# Substitutions in a minibinder for UDP-glucose 6-dehydrogenase

The surface this binder covers on UDP-glucose 6-dehydrogenase is a largely hydrophobic helix face, together with a neighbouring strand and loops. The binder, 72 residues long, meets it mainly with its second and third helices and the loop between them. Every structure and binding outcome here is predicted by computation, and none is measured.

Target sequence: MVKICCIGAGYVGGPTMAVIALKCPHIEVAVVDISVPRINAWNSDQLPIYEPGLEDIVKQCRGKNLFFSTDVEKHVREADIVFVSVNTPTKTTGLGAGKAADLTYWESAARMIADVSASDKIVVEKSTVPVKTAEAIEKILMHNSKGIKFQILSNPEFLAEGTAIADLFNPDRVLIGGRETPEGFKAVQTLKEVYANWVPEGQIITTNLWSAELSKLAANAFLAQRISSVNAMSALCESTGADCFDI

Starting binder: SLERRLRRALRYMSKSEVEVFYWLIDYFGKQAKDEGFDDGFTEEEVIEIVLEIFAPAIIERNRERRRRRRRR

This is the structural model for those sequences.
């Protein structure tokens, strides 16, 4: 039986893991977080986030093959696949913000995974913000005294608030990036097979970490370009005084 | 020209990298329309934005590959 652990019970981790649990009843899914209040809320009748359709999925799967726990070390140790969901606790956390804070959280998660693991694992970066230093995170994971092997995957998330469940049920595309080695291809295939339980194969793009990381950068650049266009119009008006074309 | 820059970039990408590249162009085009930017970005502008990310990354990767081959 495949065991999945997601570190981070936020806006991306919670809904994504709930949909996996629903679509893959043969997979055990644990969502872990150090926040006792957040985990208690996930285990209550009042979920800590609102998303249309989410409550019904959680009620159906919780206690069967979907679990919310503060026992982070146990579930990471037992898992075959560990998702790391950084910087998605609430809807007020903007896309592309806090890249330095994201890296710090990711590094802390990688150190913990390396420390508690007793077997080889796939580690999946599941984030709404780009990660530029996947090689550095990989070095943290590989620098362990136990000889445990890790495969790093990127599985970027572009969910929109209010449509997250629908998007997870019928995604436009699922993007999975890994290393271009025999071990990396096997890890990519493993995660692809999870999604293939409900996502048509033609909608799953498998690629390398390089292009997956570029997809995250493109999303941030696209947002920045829109902001720059608005600011450019304002700056043009300021530079010409009372109006943009006093000519 | 944008067409020449695009053709050059495509030569340096693998099949899966090209698939990601074109998916991003389609994805951003659809997202811009859904957000009410019906006339905010042309297809050429979306291609330009995505290429502005990929082209420098391709150049840097090629430079790193040449350095590694010379050190062997």
């Amino acid at each position: 039986m495949v065991k999945i652990c997601c570190i981070g019970a936020g806006y991306v981790g919670g809904p994504t893991m709930a949909v996996i649990a629903l679509k893959c009843p043969h997979i055990e899914v644990a969502v872990v977080d150090i926040s006792v209040p957040r985990i208690n809320a996930w285990n209550s009748d009042q979920l800590p986030i609102y998303e249309p359709g989410l409550e019904d999925i959680v009620k159906q799967c919780r206690g069967k093959n979907l679990f919310f726990s503060t026992d982070v070390e146990k579930h990471v140790r037992e898992a075959d696949i560990v998702f790391v969901s950084v910087n998605t606790p609430t809807k007020t956390t903007g896309l592309g913000a806090g890249k330095a804070a994201d890296l710090t959280y990711w590094e802390s998660a990688a150190r913990m995974i390396a420390d508690v693991s007793a077997s080889d694992k796939i580690v999946v970066e599941k984030s709404t913000v780009p990660v530029k230093t996947a090689e550095a995170i990989e070095k943290i994971l590989m620098h362990n005294s136990k000889g445990i092997k890790f495969q790093i995957l990127s599985n970027p998330e572009f969910l929109a608030e209010g449509t997250a469940i629908a998007d997870l049920f019928n995604p436009d595309r699922v993007l999975i990036g890994g290393r271009e080695t025999p071990e990396g291809f096997k890890a990519v295939q493993t995660l692809k097979e999870v999604y293939a339980n409900w996502v048509p194969e033609g909608q799953i793009i498998t690629t390398n970490l390089w292009s997956a990381e570029l997809s995250k950068l493109a999303a941030n650049a696209f947002l920045a370009q829109r902001i720059s266009s608005v600011n450019a119009m304002s700056a043009l008006c300021e530079s010409t005084g009372a109006d943009c074309f006093d000519i | 020209s944008l067409e020449r820059r695009l053709r050059r970039a495509l030569r340096y990408m693998s099949k899966s990298e090209v698939e990601v590249f074109y998916w991003l162009i389609d994805y951003f085009g659809k997202q811009a329309k859904d957000e009410g930017f019906d006339d905010g970005f042309t297809e050429e502008e979306v291609i330009e934005i995505v290429l502005e990310i990929f082209a420098p990354a391709i150049i840097e990767r090629n430079r790193e590959r040449r350095r590694r081959r010379r050190r062997r």

Each variant is made from the incumbent, the best design so far, and is judged against it.

Variant 1. The binder's Ala32 only grazes target Arg226, while its Phe41 rests against target Phe222, Gln225 and Arg226. Does changing Ala32 to Ser and Phe41 to Trp give the target a stronger partner than the starting design? Result: No, a far weaker one is predicted, and the start remains the incumbent. Both new side chains keep the old partners, so the contacts do not explain the loss.

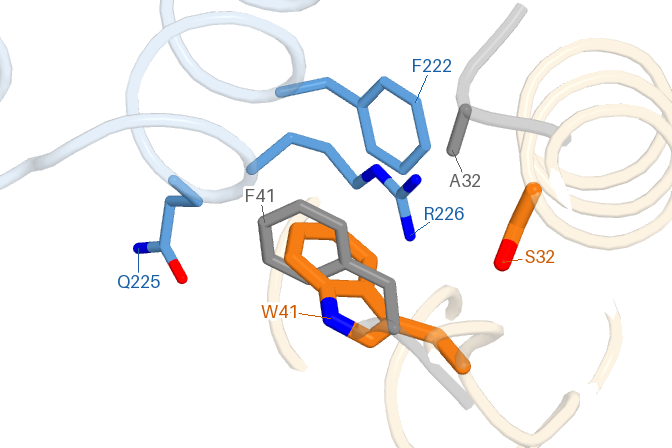
Phe41 to Trp and Ala32 to Ser near target Phe222, Gln225 and Arg226, with old side chains gray, new ones orange and target residues blue. Dashes in these pictures mark polar contacts in a single prediction; the text follows the consensus of the predictions, so the two can differ.

Variant 2. Binder Glu19 touches target Ile205, Phe28 covers target Ala218, Ala219 and Phe222, and Phe54 meets target Trp210 and Leu214. Briefly, what do Glu19 to Ile, Phe28 to Leu and Phe54 to Asn do to binding? Result: They greatly impair predicted binding and are discarded. The binder cannot be placed reliably. Removing two aromatic rings from a hydrophobic face is a plausible cause, though no substitution is tested alone.

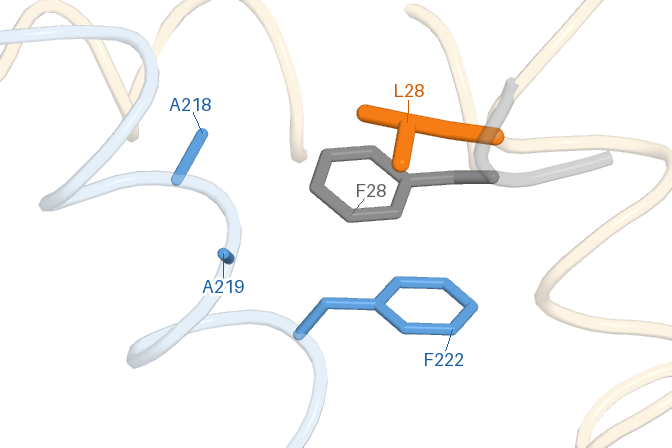
Phe28 to Leu, overlaid on the earlier pose, beside target Ala218, Ala219 and Phe222.

Variant 3. Binder Phe28 still covers target Ala218, Ala219 and Phe222, and Glu52, in the third helix, has no lasting target contact. Do Phe28 to Tyr and Glu52 to Asp compromise binding relative to the incumbent? Result: No, they are a predicted improvement, and both carry forward. Tyr28 lies against target Ala219 and Phe222, while Asp52 stays unengaged. Tyrosine keeps the ring and adds a hydroxyl, which may suit a partly exposed site, but either substitution could be responsible.

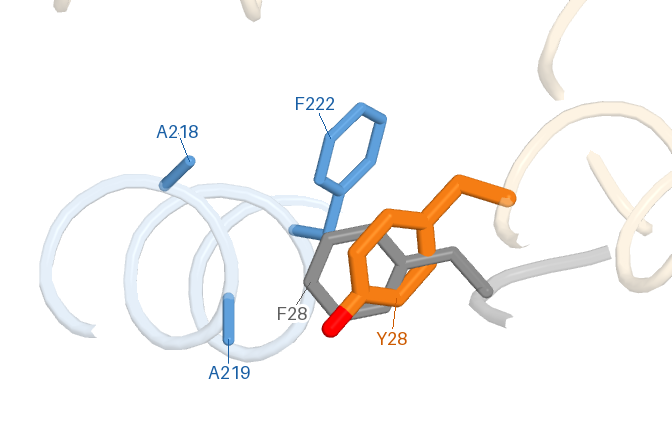
Phe28 to Tyr beside target Ala218, Ala219 and Phe222.

Variant 4. In the new incumbent, Tyr27 leans on target Asp172, while Glu35 and Glu64 form salt bridges with target Arg226 and Lys132, respectively. Would Tyr27 to Leu, Glu35 to Phe and Glu64 to Val make this binder worse or better? Result: Far worse, by prediction, so the incumbent stays. No dependable bound arrangement emerges. A ring and two charges disappear together, and we cannot tell which change matters.

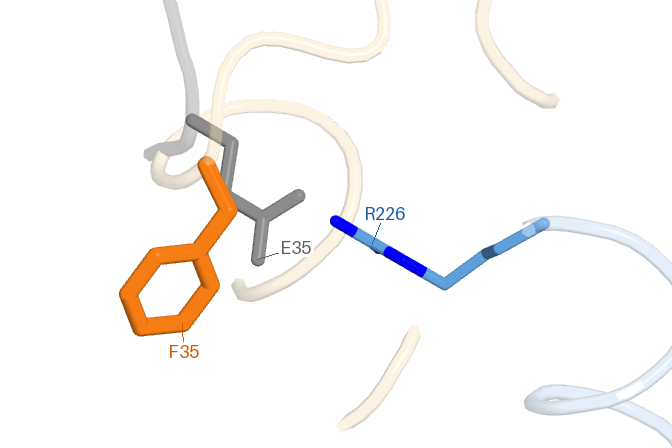
Glu35 to Phe, overlaid on the earlier pose, beside target Arg226.

Variant 5. Binder Leu24 touches target Ser215, Phe41 contacts target Phe222 and Gln225, and Glu64 pairs with target Lys132. Do Leu24 to Phe, Phe41 to Thr and Glu64 to Gln weaken or strengthen the grip? Result: They sharply weaken the modelled grip and are dropped. Phe24 reaches target Ala218 and Ala219, and Gln64 hydrogen-bonds to Lys132, but Thr41 loses hold of the target. Binder Phe54 also trades target Trp210 for Ala218. Lost loop packing and extra bulk at the centre may both contribute.

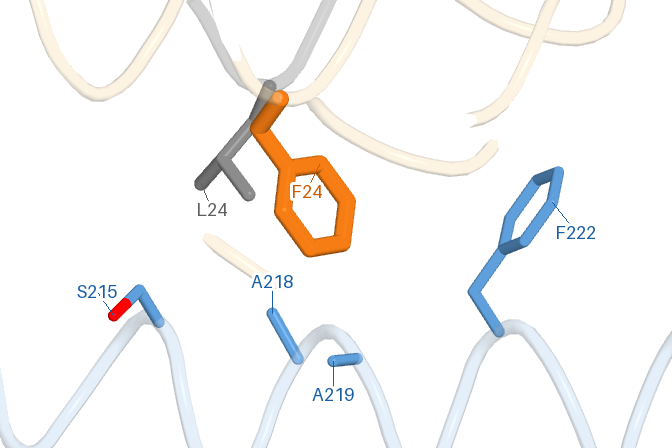
Leu24 to Phe among target Ser215, Ala218, Ala219 and Phe222.

Variant 6. Binder Val20 nestles against target Leu175, Thr207 and Ser211, with Phe41 still on target Phe222 and Gln225, and Glu64 on target Lys132. Do Val20 to Phe, Phe41 to Asn and Glu64 to Ala give the target a stronger partner? Result: No, a much weaker one is expected, and the incumbent holds. The prediction settles on no trustworthy pose. A ring may be too large for the valine's site, and asparagine may pack poorly in the loop.

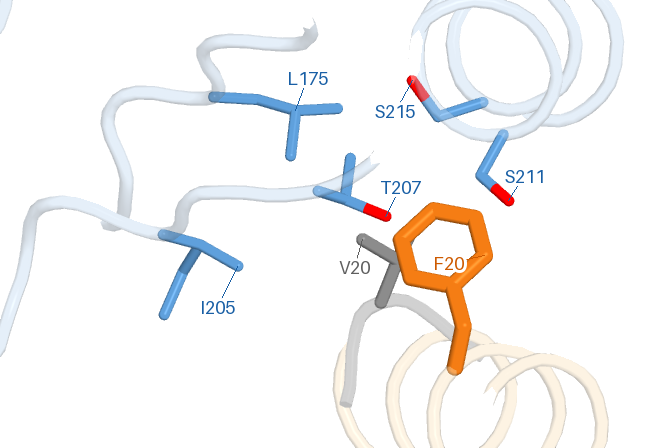
Val20 to Phe with target Leu175, Ile205, Thr207, Ser211 and Ser215.

Variant 7. Binder Asp38 has no regular partner, Ile53 sits on target Leu217, Ala218 and Ala221, and Arg61 lies against target Trp210. In brief, how do Asp38 to Glu, Ile53 to Thr and Arg61 to His affect binding? Result: They severely impair computed binding, and none is kept. Glu38 stays free and His61 retains Trp210, but Thr53 loses Leu217. Binder Asp26 also comes close to target Asp172. Thinner hydrophobic packing and repulsion between these acids are possible reasons.

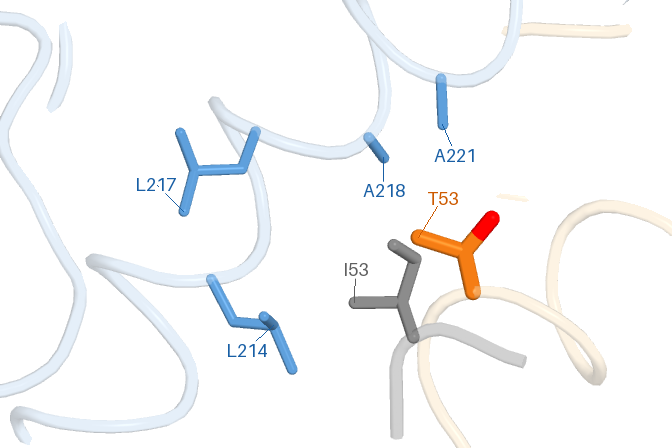
Ile53 to Thr against target Leu214, Leu217, Ala218 and Ala221.

Variant 8. Binder Asp39, in the loop, makes no persistent contact, while Ala57 fits against target Trp210 and Leu214. Do Asp39 to Thr and Ala57 to Gly compromise binding? Result: Yes, predicted binding suffers badly, and the incumbent stands. Thr39 gains target Arg226, but Gly57 loses Leu214 and scarcely reaches Trp210. Glycine removes a methyl group and tends to destabilize helices, which may outweigh the new loop contact.

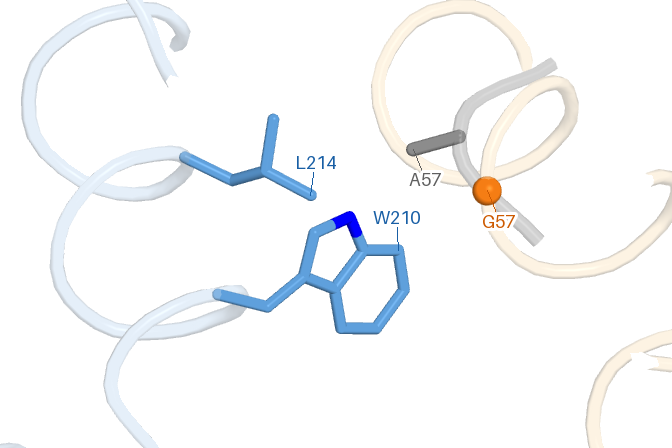
Ala57 to Gly beside target Trp210 and Leu214.

Variant 9. Binder Trp23 contacts target Phe158, Arg173, Leu175 and Ile205 and hydrogen-bonds to Asp172, while binder Ile58 touches target Trp210. Would Trp23 to Phe and Ile58 to Tyr make binding worse or better? Result: Much worse in the prediction, so neither is adopted. Phe23 loses Leu175 and, lacking the indole NH, the hydrogen bond. Tyr58 keeps Trp210 and hydrogen-bonds to target Ser211, which binder Glu17 and Val20 no longer touch. Either the smaller ring at 23 or crowding by Tyr58 could account for the loss.

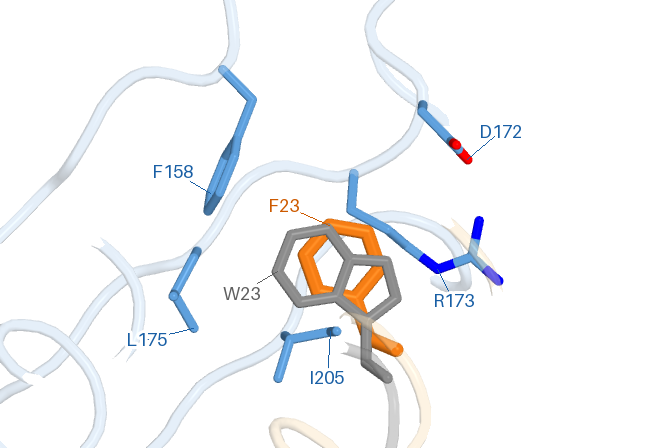
Trp23 to Phe among target Phe158, Asp172, Arg173, Leu175 and Ile205.

Variant 10. Binder Glu17 hydrogen-bonds to target Asn208 and lies against Trp210 and Ser211, whereas binder Glu60 has no stable target contact. Do Glu17 to Arg and Glu60 to Asp weaken or strengthen the grip? Result: They weaken the predicted grip greatly and are set aside. The binder's placement becomes uncertain. Glu17 sits near the start of a target helix, where negative charge is often favorable, so arginine may be a poor match.

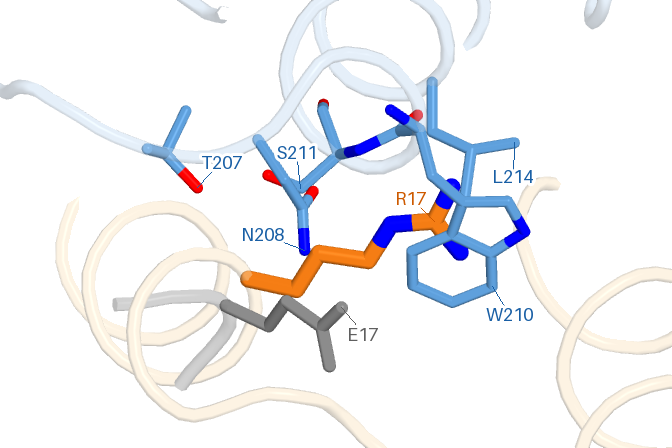
Glu17 to Arg, overlaid on the earlier pose, near target Asn208, Trp210, Ser211 and Leu214.

Variant 11. The incumbent has Glu17 against target Asn208, Trp210 and Ser211, and Leu24 against target Ser215. Do Glu17 to Arg and Leu24 to Met offer the target a stronger partner? Result: No, a far weaker one is computed, and the incumbent remains. Again there is no reliable pose. Two losses sharing Arg17 cast suspicion on it, although each includes a second substitution.

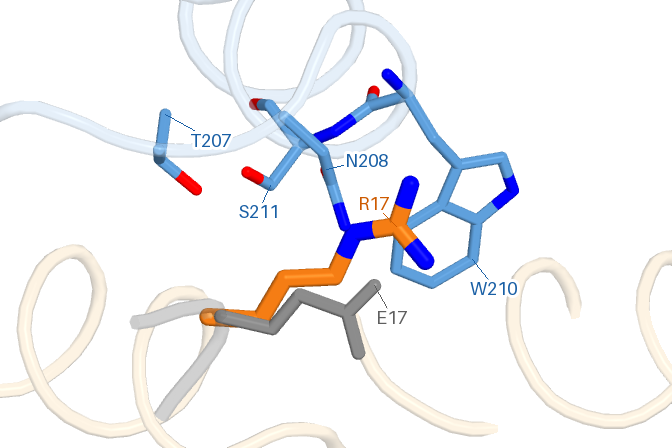
Glu17 to Arg, overlaid on the earlier pose, near target Thr207, Asn208, Trp210 and Ser211.

Variant 12. In the binder's loops, Met13 and Asp38 lack consistent partners, while Phe41 rests on target Phe222 and Gln225. Briefly, what do Met13 to Leu, Asp38 to Glu and Phe41 to Met do to binding? Result: They improve predicted binding, and all three join the incumbent. Leu13 now touches target Trp210, Met41 keeps both of the phenylalanine's partners, and Glu38 remains free. The gain may come from fuller cover of Trp210 or from methionine's flexible fit, but these effects cannot be separated.

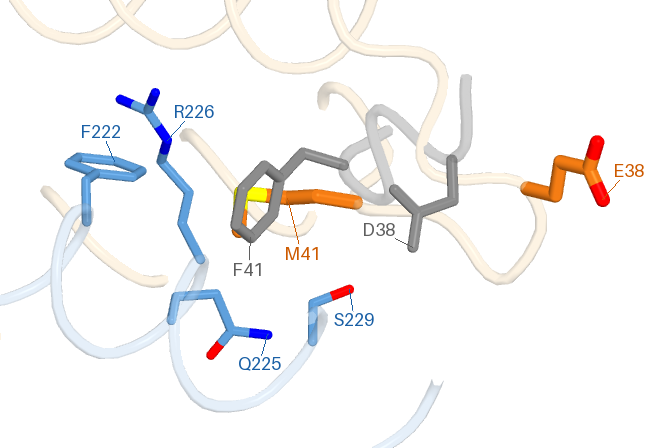
Phe41 to Met and Asp38 to Glu, with target Phe222, Gln225, Arg226 and Ser229.

Variant 13. Binder Glu17 retains its hydrogen bond to target Asn208, and both it and Ile58 touch target Trp210. Do Glu17 to Asp and Ile58 to Val compromise binding relative to the new incumbent? Result: Yes, severely, according to the prediction, and both are rejected. No convincing complex forms. Each side chain loses just one carbon and the charge is preserved, which suggests that reach matters at one or both positions.

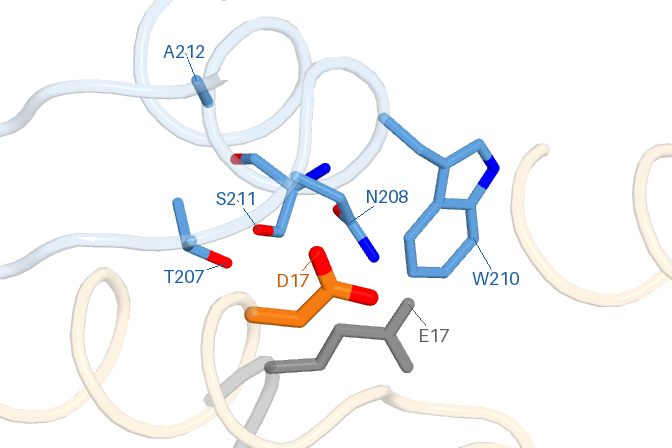
Glu17 to Asp, overlaid on the earlier pose, near target Asn208, Trp210 and Ser211.

Variant 14. Binder Phe21 and Gln31, in the second helix, make no sustained target contact, while Ala57 meets target Trp210 and Leu214. Would Phe21 to Leu, Gln31 to Lys and Ala57 to Gly make this binder worse or better? Result: Far worse, as modelled, leaving the incumbent in place. Leu21 and Lys31 remain unengaged, and Gly57 only brushes Trp210. The binder shifts, and its Leu13 and Glu17 lose Trp210. This second loss involving glycine suggests, without proving, that the alanine helps seat the helix.

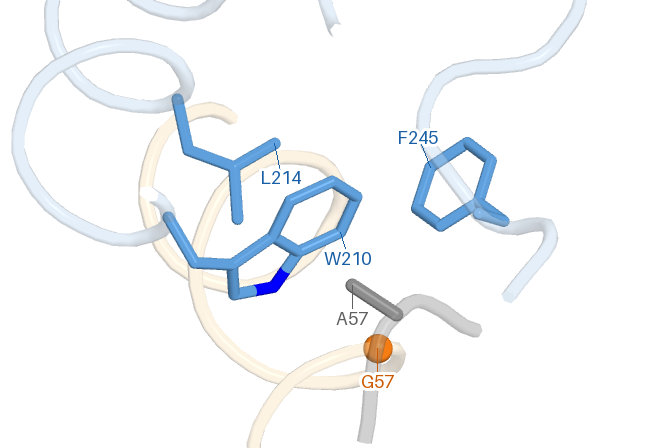
Ala57 to Gly with target Trp210, Leu214 and Phe245.

Variant 15. Binder Ser14 skims target Asn208, Glu17 hydrogen-bonds to that same residue, and Met41 lies on target Phe222 and Gln225. Do Ser14 to Gly, Glu17 to Asp and Met41 to Leu weaken or strengthen the grip? Result: They weaken the expected grip drastically, and none is retained. The pose is too uncertain to read contacts from. The shorter acid is again a suspect, though either loop substitution could contribute.

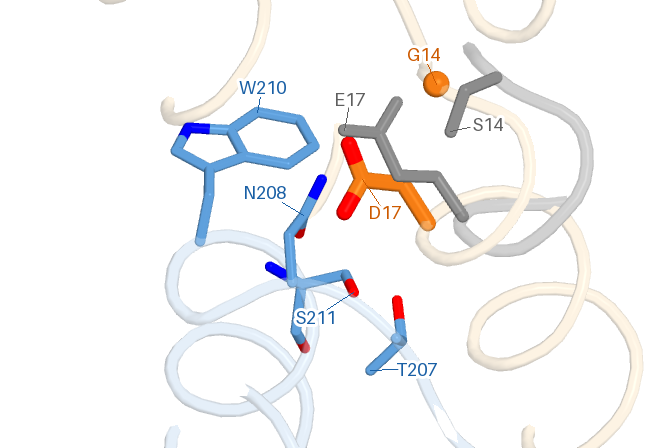
Glu17 to Asp and Ser14 to Gly, overlaid on the earlier pose, near target Asn208, Trp210 and Ser211.

Variant 16. Binder Ser14 has only glancing contact with target Asn208, while Glu35 forms a salt bridge with target Arg226. Do Ser14 to Asn and Glu35 to Thr give the target a stronger partner? Result: No, a roughly equivalent one is predicted, so the incumbent stays. Asn14 hydrogen-bonds to target Glu180, and Thr35 gives up the salt bridge. Either that bridge contributes little or the new bond compensates for it.

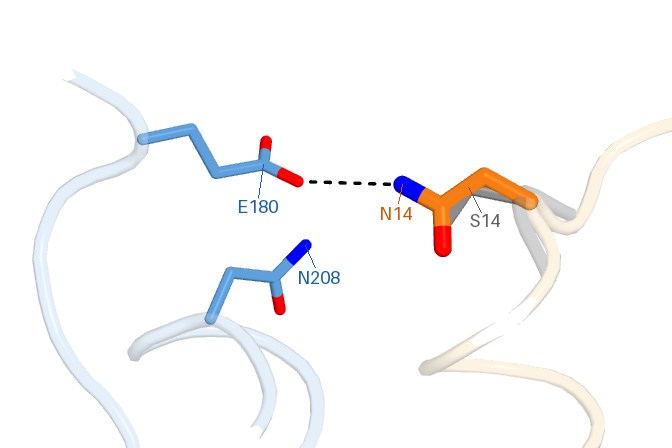
Ser14 to Asn with target Glu180 and Asn208.

The best design overall is variant 12, which carries Met13 to Leu, Phe28 to Tyr, Asp38 to Glu, Phe41 to Met and Glu52 to Asp. It is predicted to bind better than the start, and its interface is modelled with confidence.

Final binder: SLERRLRRALRYLSKSEVEVFYWLIDYYGKQAKDEGFEDGMTEEEVIEIVLDIFAPAIIERNRERRRRRRRR

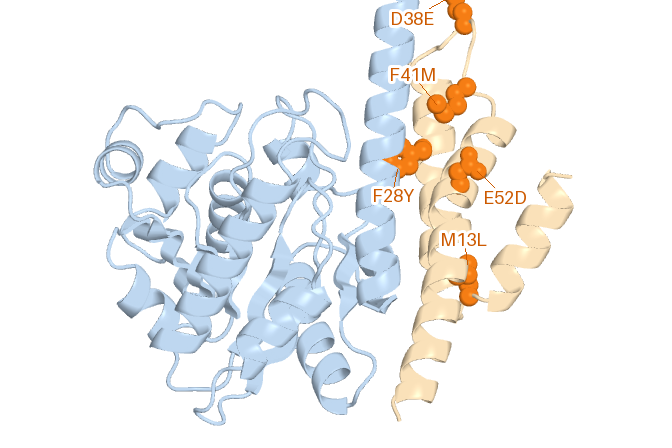
The whole final complex, with the target pale blue, the binder pale orange and side chains that differ from the start as orange spheres.

What, then, does this target want? Because the substitutions come in groups, the answer is an inference. The predictions favor hydrophobic cover along the target helix: binder Leu13, Phe54, Ala57 and Ile58 around target Trp210, binder Ile53 in the middle, and binder Tyr28 and Met41 on target Phe222. The favored designs have an aromatic ring at 28 and methionine or phenylalanine at 41. Beside this strip, they keep compact aliphatic side chains at 20 and 24, a glutamate at 17 that reaches target Asn208, and a tryptophan at 23 that both packs and hydrogen-bonds to target Asp172.

The predictions disfavor variants that shorten or reverse the charge of Glu17, put glycine at 57, place small polar residues at 41, 53 or 54, or add bulkier rings at 20, 24, 41 or 58. They favor keeping the existing packing intact, since new contacts gained at its expense accompany weaker predicted binding.